The target is guanylate kinase from Clostridia: MKGEKYLFVVSGPSGTGKDTVVASLLKKHPEIQHTVSATTRTPREGEKDGINYHFMTVADFEDHLAHDQIVEHTKYCENYYGTLRSEIEGRMALGIPVILVIEVEGAGNIKKMYPGATTIFVLPPDMEELERRLRNRGTENEETIQRRLKRAETEIANSVNYDEHVVNVEVDSCAESIYSIIQFKLKHGAAE

The starting binder is a 120-residue nanobody (VHH): DVQLVESGGGLVQAGGSLRLSCAASGFTSSFYYDYWGRQAPGKGREWVSGINGKSGSTAYASSVKGRFTISRDNAKNTLYLQMNNLKPEDTALYYCARLVLEGFSGTLYWGQGTQVTVSS

Predicted structure:
């Protein structure tokens, strides 16, 4: 598909800070865009449709899903969350670099759907630092922390098929590493 | 300066076994992950197995789980893949890889590969 070189998928284990890194990247490099997720959750005070989320009913979401308009989705607290095909393909068609931040399972599905996309795996500096970051959040018990660490080991082991790997030692520097990858791929990406 | 060299490939009958080796040299970092992957004719690269160089924690692709075993000899800096109950579908170029974490980057190094051919 033409324009797939404009799609960048950022993933990695929980606790590596992938969302924070991408937020830093987008702040410094506004020519790069992220997707606006669709959700069936009702808007909270101050949220606006098309900005925070594409808000829709469960029926509308399931209709989009049935017509192949959702490229990935999950369910959380009885609400759907997903990425609209139009959010990705619209930007690809316009030549706008687009980032999708997603869990590792979903990243594999996106790569199958868009083989020309660049997948970027965000690593912790080591497992001790990942553990420290998870504990410092203070929101989870020991059993949950150990489960997340074990999952992270498996996800890192399975990351060899990702196109690029970056290490989140420091957020702003990691964001600039991703930016350098984006610039390289856009300059040397597959012919359209 | 860094090098990954595979060995142990060859021709084997279905149901047989092979043990692949991957000798690593020139690496200085203690923070790395080792992998076996394979590429069958006309197919893309398929991840087979991985091992954390420090913890020894392992993972396997579902297609090989229970038949293949990844291991390391840290004293020899050598990665192994024990392949049992081989099937014609396992025919591929097998390669090792090492993901090394340094600074802000993970750098993935690849070996040249060793051919495994399973005849029916």
């Amino acid at each position: 598909m033409k324009g797939e070189k404009y799609l960048f998928v950022v993933s990695g284990p929980s606790g590596t800070g992938k969302d924070t890194v991408v937020a830093s990247l987008l702040k410094k490099h506004p020519e790069i865009q992220h997707t606006v997720s669709a959700t069936t959750r009702t808007p909270r005070e101050g949220e606006k449709d098309g900005i925070n989320y594409h808000f829709m009913t469960v029926a509308d979401f399931e209709d989009h899903l049935a017509h192949d308009q959702i490229v990935e989705h999950t369910k959380y607290c009885e609400n759907y969350y997903g990425t609209l095909r139009s959010e990705i393909e619209g930007r690809m068609a316009l030549g706008i670099p687009v980032i999708l931040v997603i869990e590792v399972e979903g990243a594999g599905n996106i790569k199958k759907m868009y083989p020309g996309a660049t997948t970027i795996f965000v690593l912790p500096p080591d497992m001790e630092e990942l553990e420290r970051r998870l504990r410092n959040r203070g929101t989870e018990n020991e059993e949950t922390i150990q489960r997340r660490l074990k999952r992270a080991e498996t996800e890192i082991a399975n990351s060899v098929n990702y196109d690029e790997h970056v290490v989140n030692v420091e957020v702003d520097s990691c964001a600039e590493s991703i930016y350098s990858i984006i610039q390289f791929k856009l300059k040397h990406g597959a012919a359209e | 300066d860094v090098q990954l060299v595979e060995s142990g490939g060859g021709l084997v009958q279905a149901g047989g076994s092979l043990r692949l080796s991957c000798a690593a040299s020139g690496f200085t970092s203690s923070f790395y992950y080792d992998y076996w992957g394979r590429q069958a004719p006309g197919k893309g690269r398929e991840w087979v197995s991985g091992i954390n160089g420090k913890s020894g924690s392992t993972a396997y692709a579902s297609s090989v789980k229970g038949r293949f075993t990844i291991s390391r000899d840290n004293a020899k800096n050598t990665l192994y893949l024990q392949m049992n109950n081989l099937k014609p579908e396992d025919t591929a170029l097998y390669y090792c890889a090492r993901l090394v974490l340094e600074g802000f980057s993970g750098t993935l190094y690849w070996g040249q590969g060793t051919q495994v051919t399973v005849s029916s």

The site centres on a target strand, H165 to V167, with L123 beside it and helical surfaces at E153 to N161 and S173 to I181. Both chains are numbered sequentially, without an antibody numbering scheme. All structures and outcomes described here are computed from a structural model, and however plausible, they remain untested by experiment.

In the starting design, the binder's CDR3 lies along the strand, with F104 and G106 forming backbone hydrogen bonds to it and L99, L101 and L108 packing nearby. Binder residues Y33, Y35, W47, A59 and W110 cover the target's T154 to V160 stretch. Elsewhere, binder N52 hydrogen-bonds to target E153, binder K54 forms a salt bridge with target E128, and binder F31 rests against target D126.

## Round 1: F104K

The CDR3 substitution F104K gives a predicted loss relative to the starting design. F104 pairs its backbone with target V167 and lays its ring against V169 and S173. The lysine variant cannot be placed reliably, so its contacts are unknown. A long, charged side chain may be costly to bury against this partly nonpolar patch.

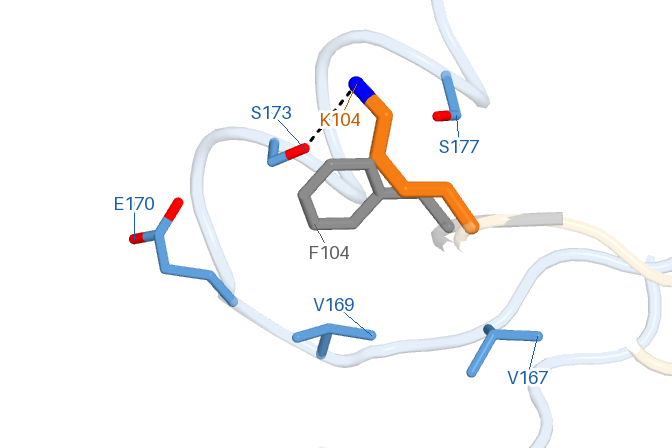
F104K, with the old side chain in gray, the new one in orange, and target residues V167, V169, E170, S173 and S177 in blue. The close-ups each come from a single predicted structure, whose polar contacts are dashed; a bond that most other predictions lack is treated as absent in the text.

## Round 2: L108P

L108P, further along CDR3, is expected to reduce affinity. The leucine sits against target V160 and H165, spanning helix and strand, whereas the proline variant has no dependable binding geometry. Proline has less reach and restricts the backbone, so it could both remove this packing and distort the loop.

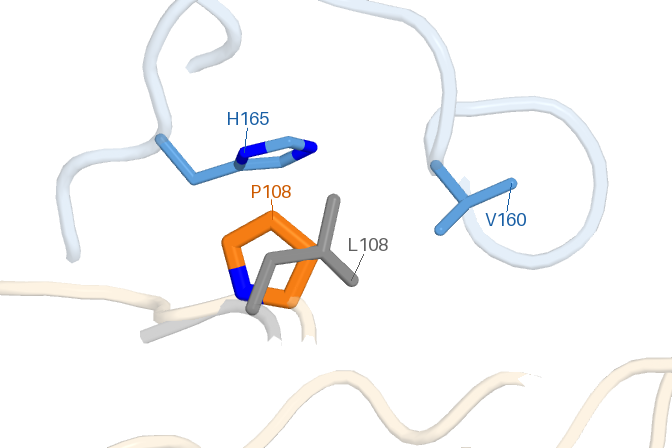
L108P beside target residues V160 and H165.

## Round 3: G103F

The variant carrying G103F in CDR3 underperforms the starting design in silico. G103 only grazes target V167 and V169, and the model does not settle on a complex with phenylalanine there. Although the valines are plausible partners for a ring, the loop may lack room for one or may depend on the backbone freedom of glycine.

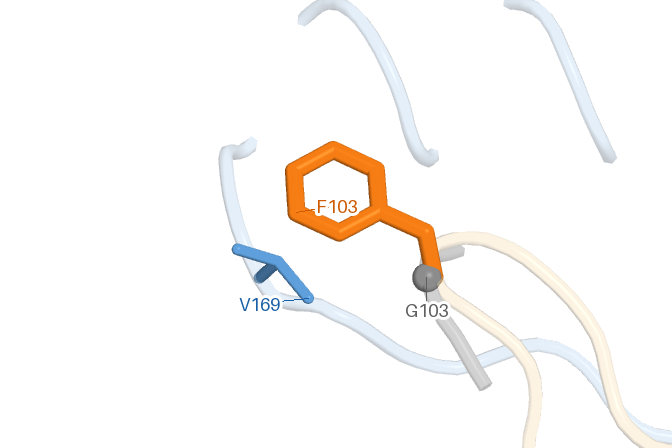
G103F beside target residue V169.

## Round 4: F104R

F104R brings a predicted loss. The ring that meets target V169 and S173 is removed, and the variant's placement is too uncertain to say whether the backbone bond to V167 survives. Taken with lysine, arginine suggests that long, positively charged side chains suit this position poorly.

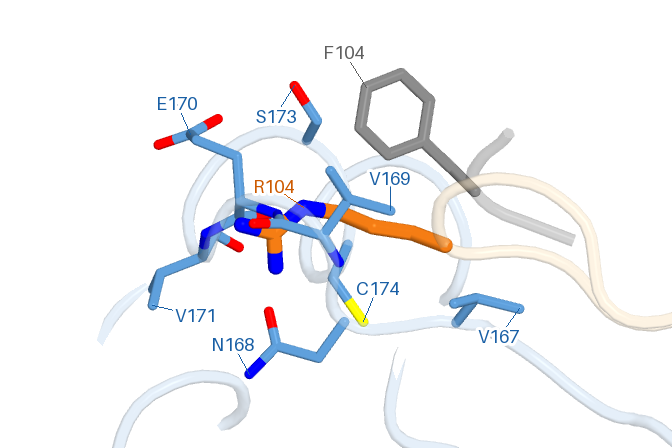
F104R laid onto the earlier design's pose, with target residues including V167, V169, E170 and S173.

## Round 5: Y33V

In CDR1, Y33V is expected to reduce affinity. Y33 leans against I156 on the target helix, and no trustworthy arrangement emerges for its replacement. Valine is hydrophobic but much shorter than tyrosine, so it probably cannot cover the isoleucine from the same backbone position.

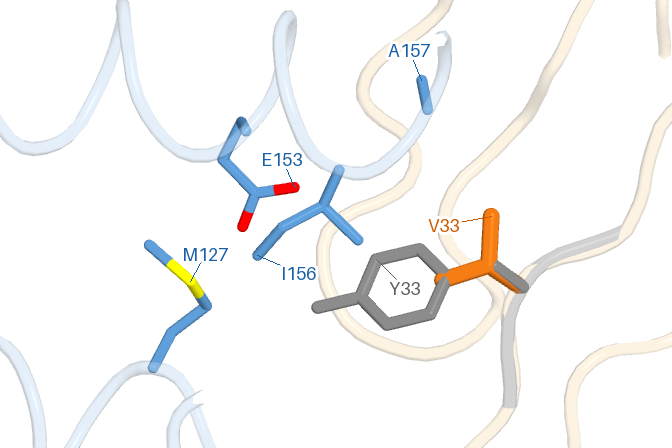
Y33V laid onto the earlier design's pose, with target residues M127, E153, I156 and A157.

## Round 6: S55N

The CDR2 substitution S55N leaves predicted affinity essentially unchanged. Serine makes only glancing contact with target E153, while the longer asparagine forms a hydrogen bond to it. The bond may simply replace similar ones that both groups would make with water. S55N is not carried forward.

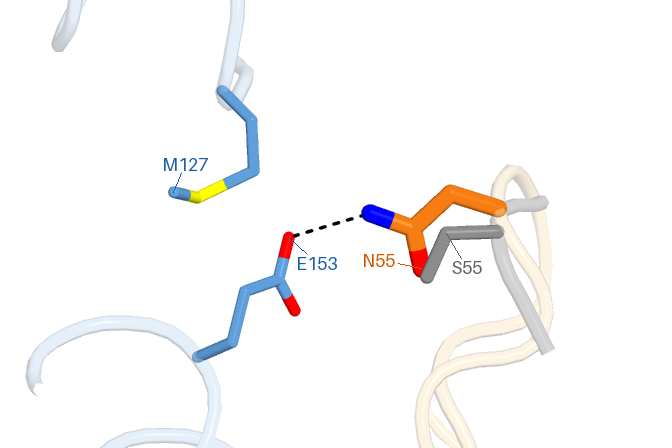
S55N near target residues M127 and E153.

## Round 7: S55H

With S55H, the nanobody underperforms in silico. The serine lies at the fringe of target E153, but the position of the histidine variant is unresolved. Since asparagine is tolerated, the difficulty may be the greater bulk and rigidity of the imidazole ring.

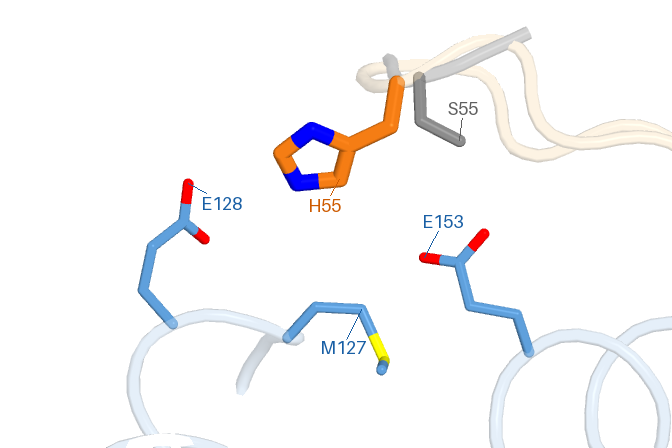
S55H near target residues M127, E128 and E153.

## Round 8: N52L

A predicted loss follows from N52L in CDR2. N52 hydrogen-bonds to target E153 in the starting design, and the leucine variant yields no reliable contacts for comparison. Leucine is similar in size but has no polar group on its side chain, so it may shield the carboxylate from water without offering it a partner.

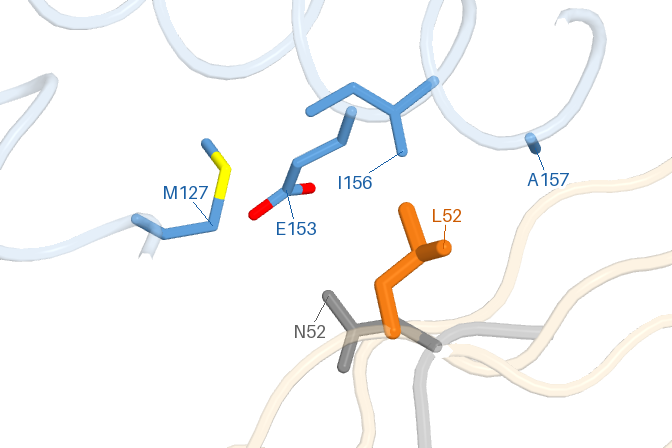
N52L among target residues M127, E153, I156 and A157.

## Round 9: S105T

S105T, in CDR3, performs about as well as the starting design in silico. S105 brushes target H165, V166 and V167, and threonine keeps these light contacts while also just reaching S177. The added methyl group appears to fit without burying enough surface to matter, and the substitution is not kept.

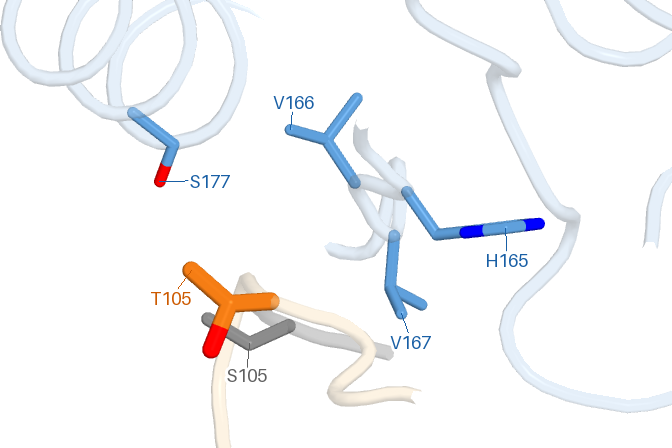
S105T beside target residues H165, V166, V167 and S177.

## Round 10: S55D

S55D is expected to reduce affinity. It puts a negative charge where the neutral serine lightly touches target E153. The variant has no well-defined complex, but repulsion between the carboxylates is a reasonable inference, particularly as the similarly shaped, uncharged asparagine carries no such penalty.

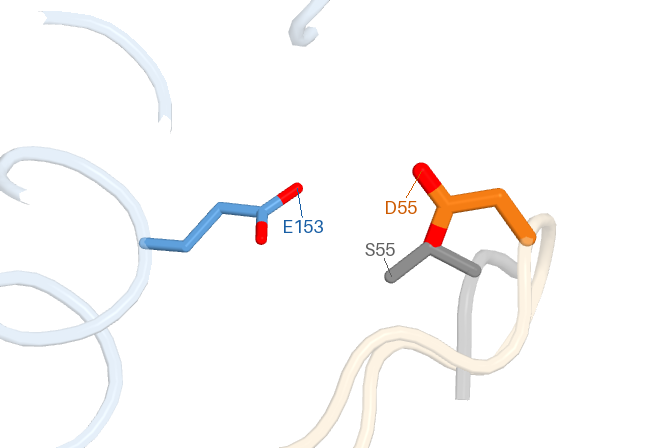
S55D near target residue E153.

## Round 11: S105G

Removing the side chain with S105G produces a predicted loss. The serine's contacts with target H165 to V167 are slight and the glycine variant cannot be positioned with confidence, so contacts explain little here. Glycine may loosen the backbone between binder F104 and G106, both of which bond to the target strand.

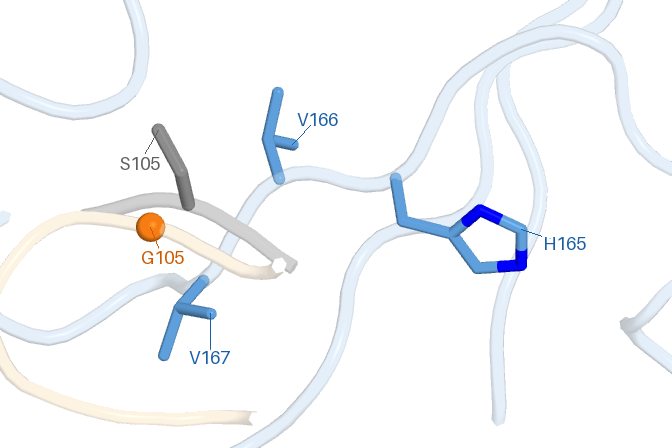
S105G laid onto the earlier design's pose, with target residues H165, V166 and V167.

## Round 12: S105D

S105D underperforms in silico, leaving the starting sequence as the best design so far. Where serine skims target H165, V166 and V167, the model gives no firm placement for aspartate. A carboxylate beside these valines would probably give up water without finding an adequate partner.

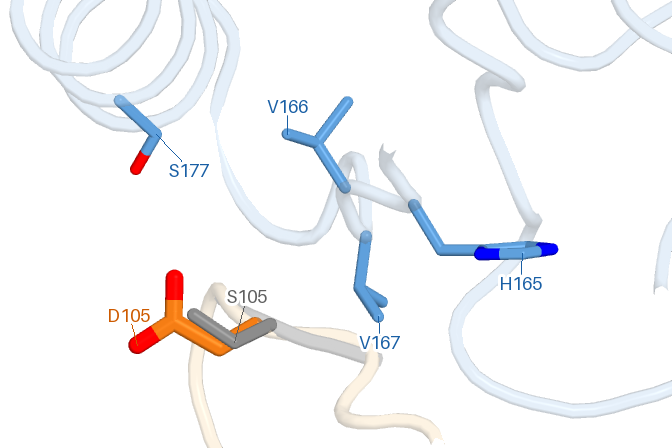
S105D beside target residues H165, V166, V167 and S177.

## Round 13: F104T

F104T gives a predicted gain and becomes the best design so far. Threonine keeps the backbone hydrogen bond with target V167 and the packing against S173, gives up the packing on V169, and adds a hydrogen bond to S177. Elsewhere, binder N52 loses its bond to target E153. A compact, uncharged side chain with a hydroxyl seems to match the serines of this helix better than phenylalanine, lysine or arginine does.

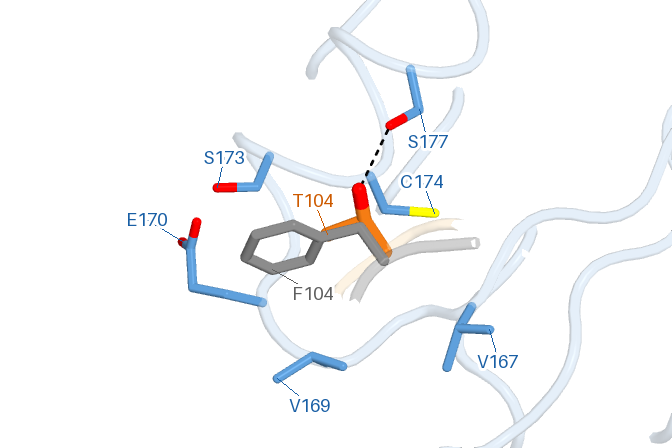
F104T among target residues V167, V169, E170, S173, C174 and S177.

## Round 14: Y35V

Added to the F104T design, the CDR1 substitution Y35V is expected to enhance affinity greatly, and it is carried forward. Y35 hydrogen-bonds to the backbone of target I156 and contacts A157 and V160. Valine loses the bond but retains both nonpolar contacts.

The binder's framework residue W47 also changes partners. It loses its bond to the backbone of target A157 and its packing on V160, and gains packing on T154 and a hydrogen bond to N158. The smaller residue at position 35 may let the helix seat more comfortably against the nanobody, a benefit that would outweigh the tyrosine's hydrogen bond.

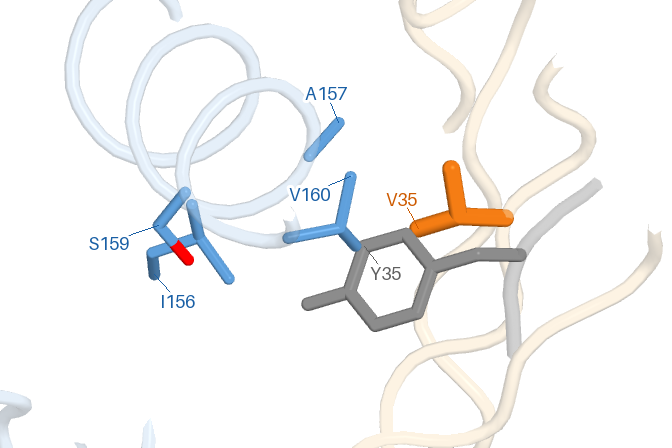
Y35V beside target residues I156, A157, S159 and V160.

## Round 15: S57Y

S57Y, in CDR2, causes a large predicted loss against the best design so far, which carries Y35V and F104T. In that design, S57 hydrogen-bonds to target E153. Tyrosine trades this bond for packing against K150 and E153. Binder W47 also loses its packing on target T154 and its bond to N158, and binder T104 no longer packs against target S173. Such scattered changes suggest that the ring shifts the whole nanobody.

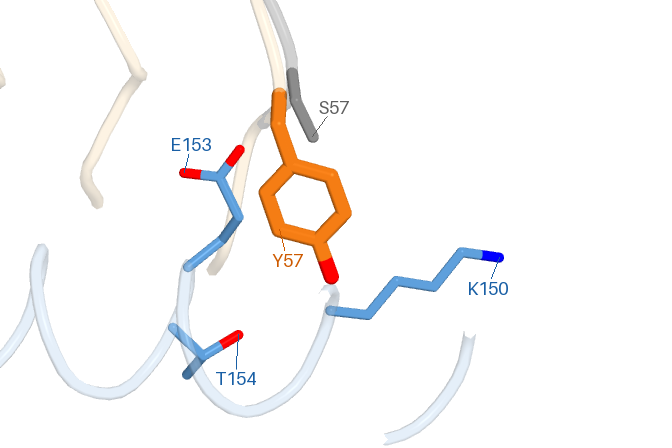
S57Y beside target residues K150, E153 and T154.

## Round 16: G106L

The CDR3 variant G106L underperforms by a wide margin in silico. G106 makes a backbone-to-backbone hydrogen bond with target H165, and with leucine no credible bound arrangement is found. The two backbones probably approach so closely here that a bulky side chain would force them apart.

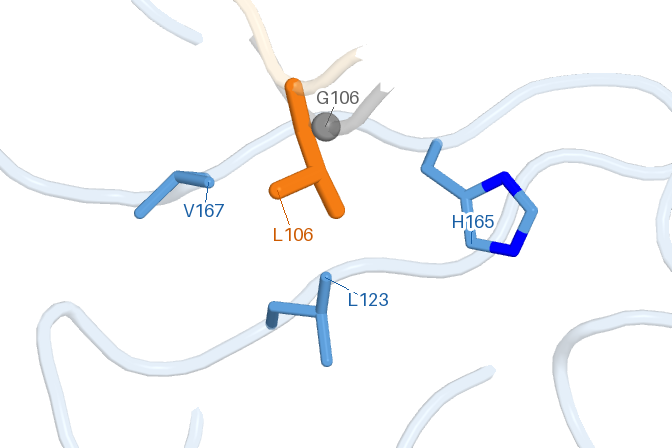
G106L among target residues L123, H165 and V167.

## Round 17: S105M

With S105M, the nanobody outperforms the best design so far in silico, and the substitution joins Y35V and F104T. In this background serine lightly touches target H165 and V167, while methionine also reaches V166, S177 and I181. All these contacts are slight, so they explain the result only in part. A flexible, nonpolar chain may cover surface that serine and threonine cannot reach, without the charge of aspartate or the backbone looseness of glycine.

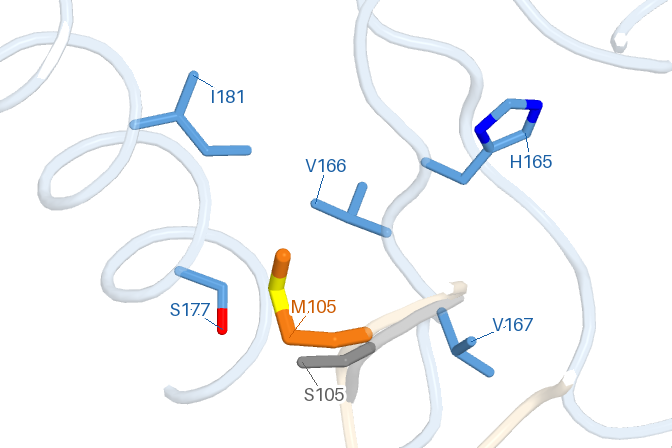
S105M beside target residues H165, V166, V167, S177 and I181.

## Round 18: S57W

S57W is expected to reduce affinity sharply and is not retained. The serine's hydrogen bond to target E153 gives way to tryptophan packing on K150, E153 and T154. As with tyrosine, packing is lost between binder W47 and target T154 and between binder T104 and target S173. Both aromatic residues seem to gain local contact at the expense of a polar bond and the wider fit.

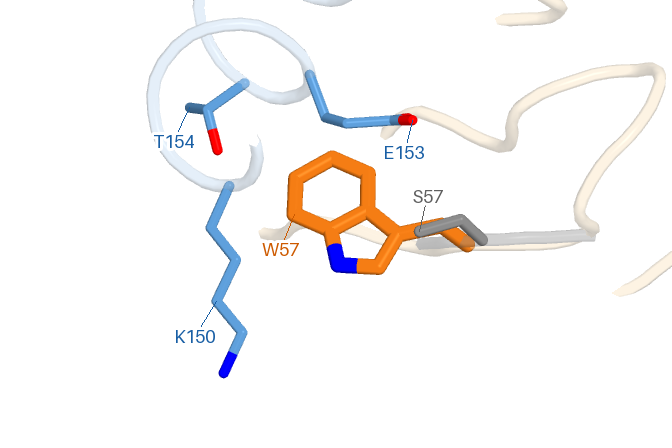
S57W beside target residues K150, E153 and T154.

## The best design and what the site favors

The best design overall carries Y35V, F104T and S105M, and far outperforms the starting design in silico, with a confidently predicted interface.

Its sequence is: DVQLVESGGGLVQAGGSLRLSCAASGFTSSFYYDVWGRQAPGKGREWVSGINGKSGSTAYASSVKGRFTISRDNAKNTLYLQMNNLKPEDTALYYCARLVLEGTMGTLYWGQGTQVTVSS

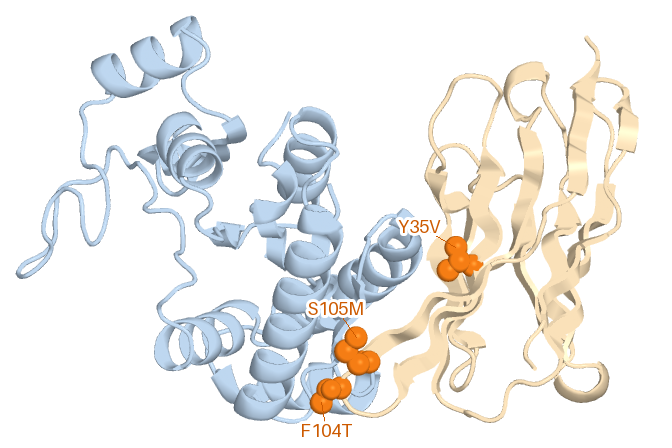
The whole final complex, with the target in pale blue, the binder in pale orange, and the side chains that differ from the start as orange spheres.

Along the target strand, the predictions favor a CDR3 whose backbone pairs with V167 and H165 through binder positions 104 and 106, supported by binder L99 and L101 against target L123 and the strand. Position 104 does best with threonine, whose hydroxyl can reach target S177, and poorly with long cationic residues. Position 105 favors methionine, tolerates serine or threonine, and disfavors glycine and aspartate. The glycines at 103 and 106 are better left in place than given bulky side chains, especially at 106.

Against the target's T154 to V160 stretch, the predictions favor hydrophobic residues of the right size. Binder Y33 covers target I156, binder W47 lies against target T154, A157 and N158, and binder V35, L108 and W110 gather around target V160. The same exchange of tyrosine for valine is a predicted loss at 33 and a large predicted gain at 35, so size has to be judged position by position. Proline is best avoided at 108.

Around target E153, the predictions favor small, uncharged polar residues in CDR2, with binder S57 supplying the hydrogen bond in the best design. They disfavor leucine at 52, histidine or aspartate at 55 and, most strongly, a large aromatic ring at 57.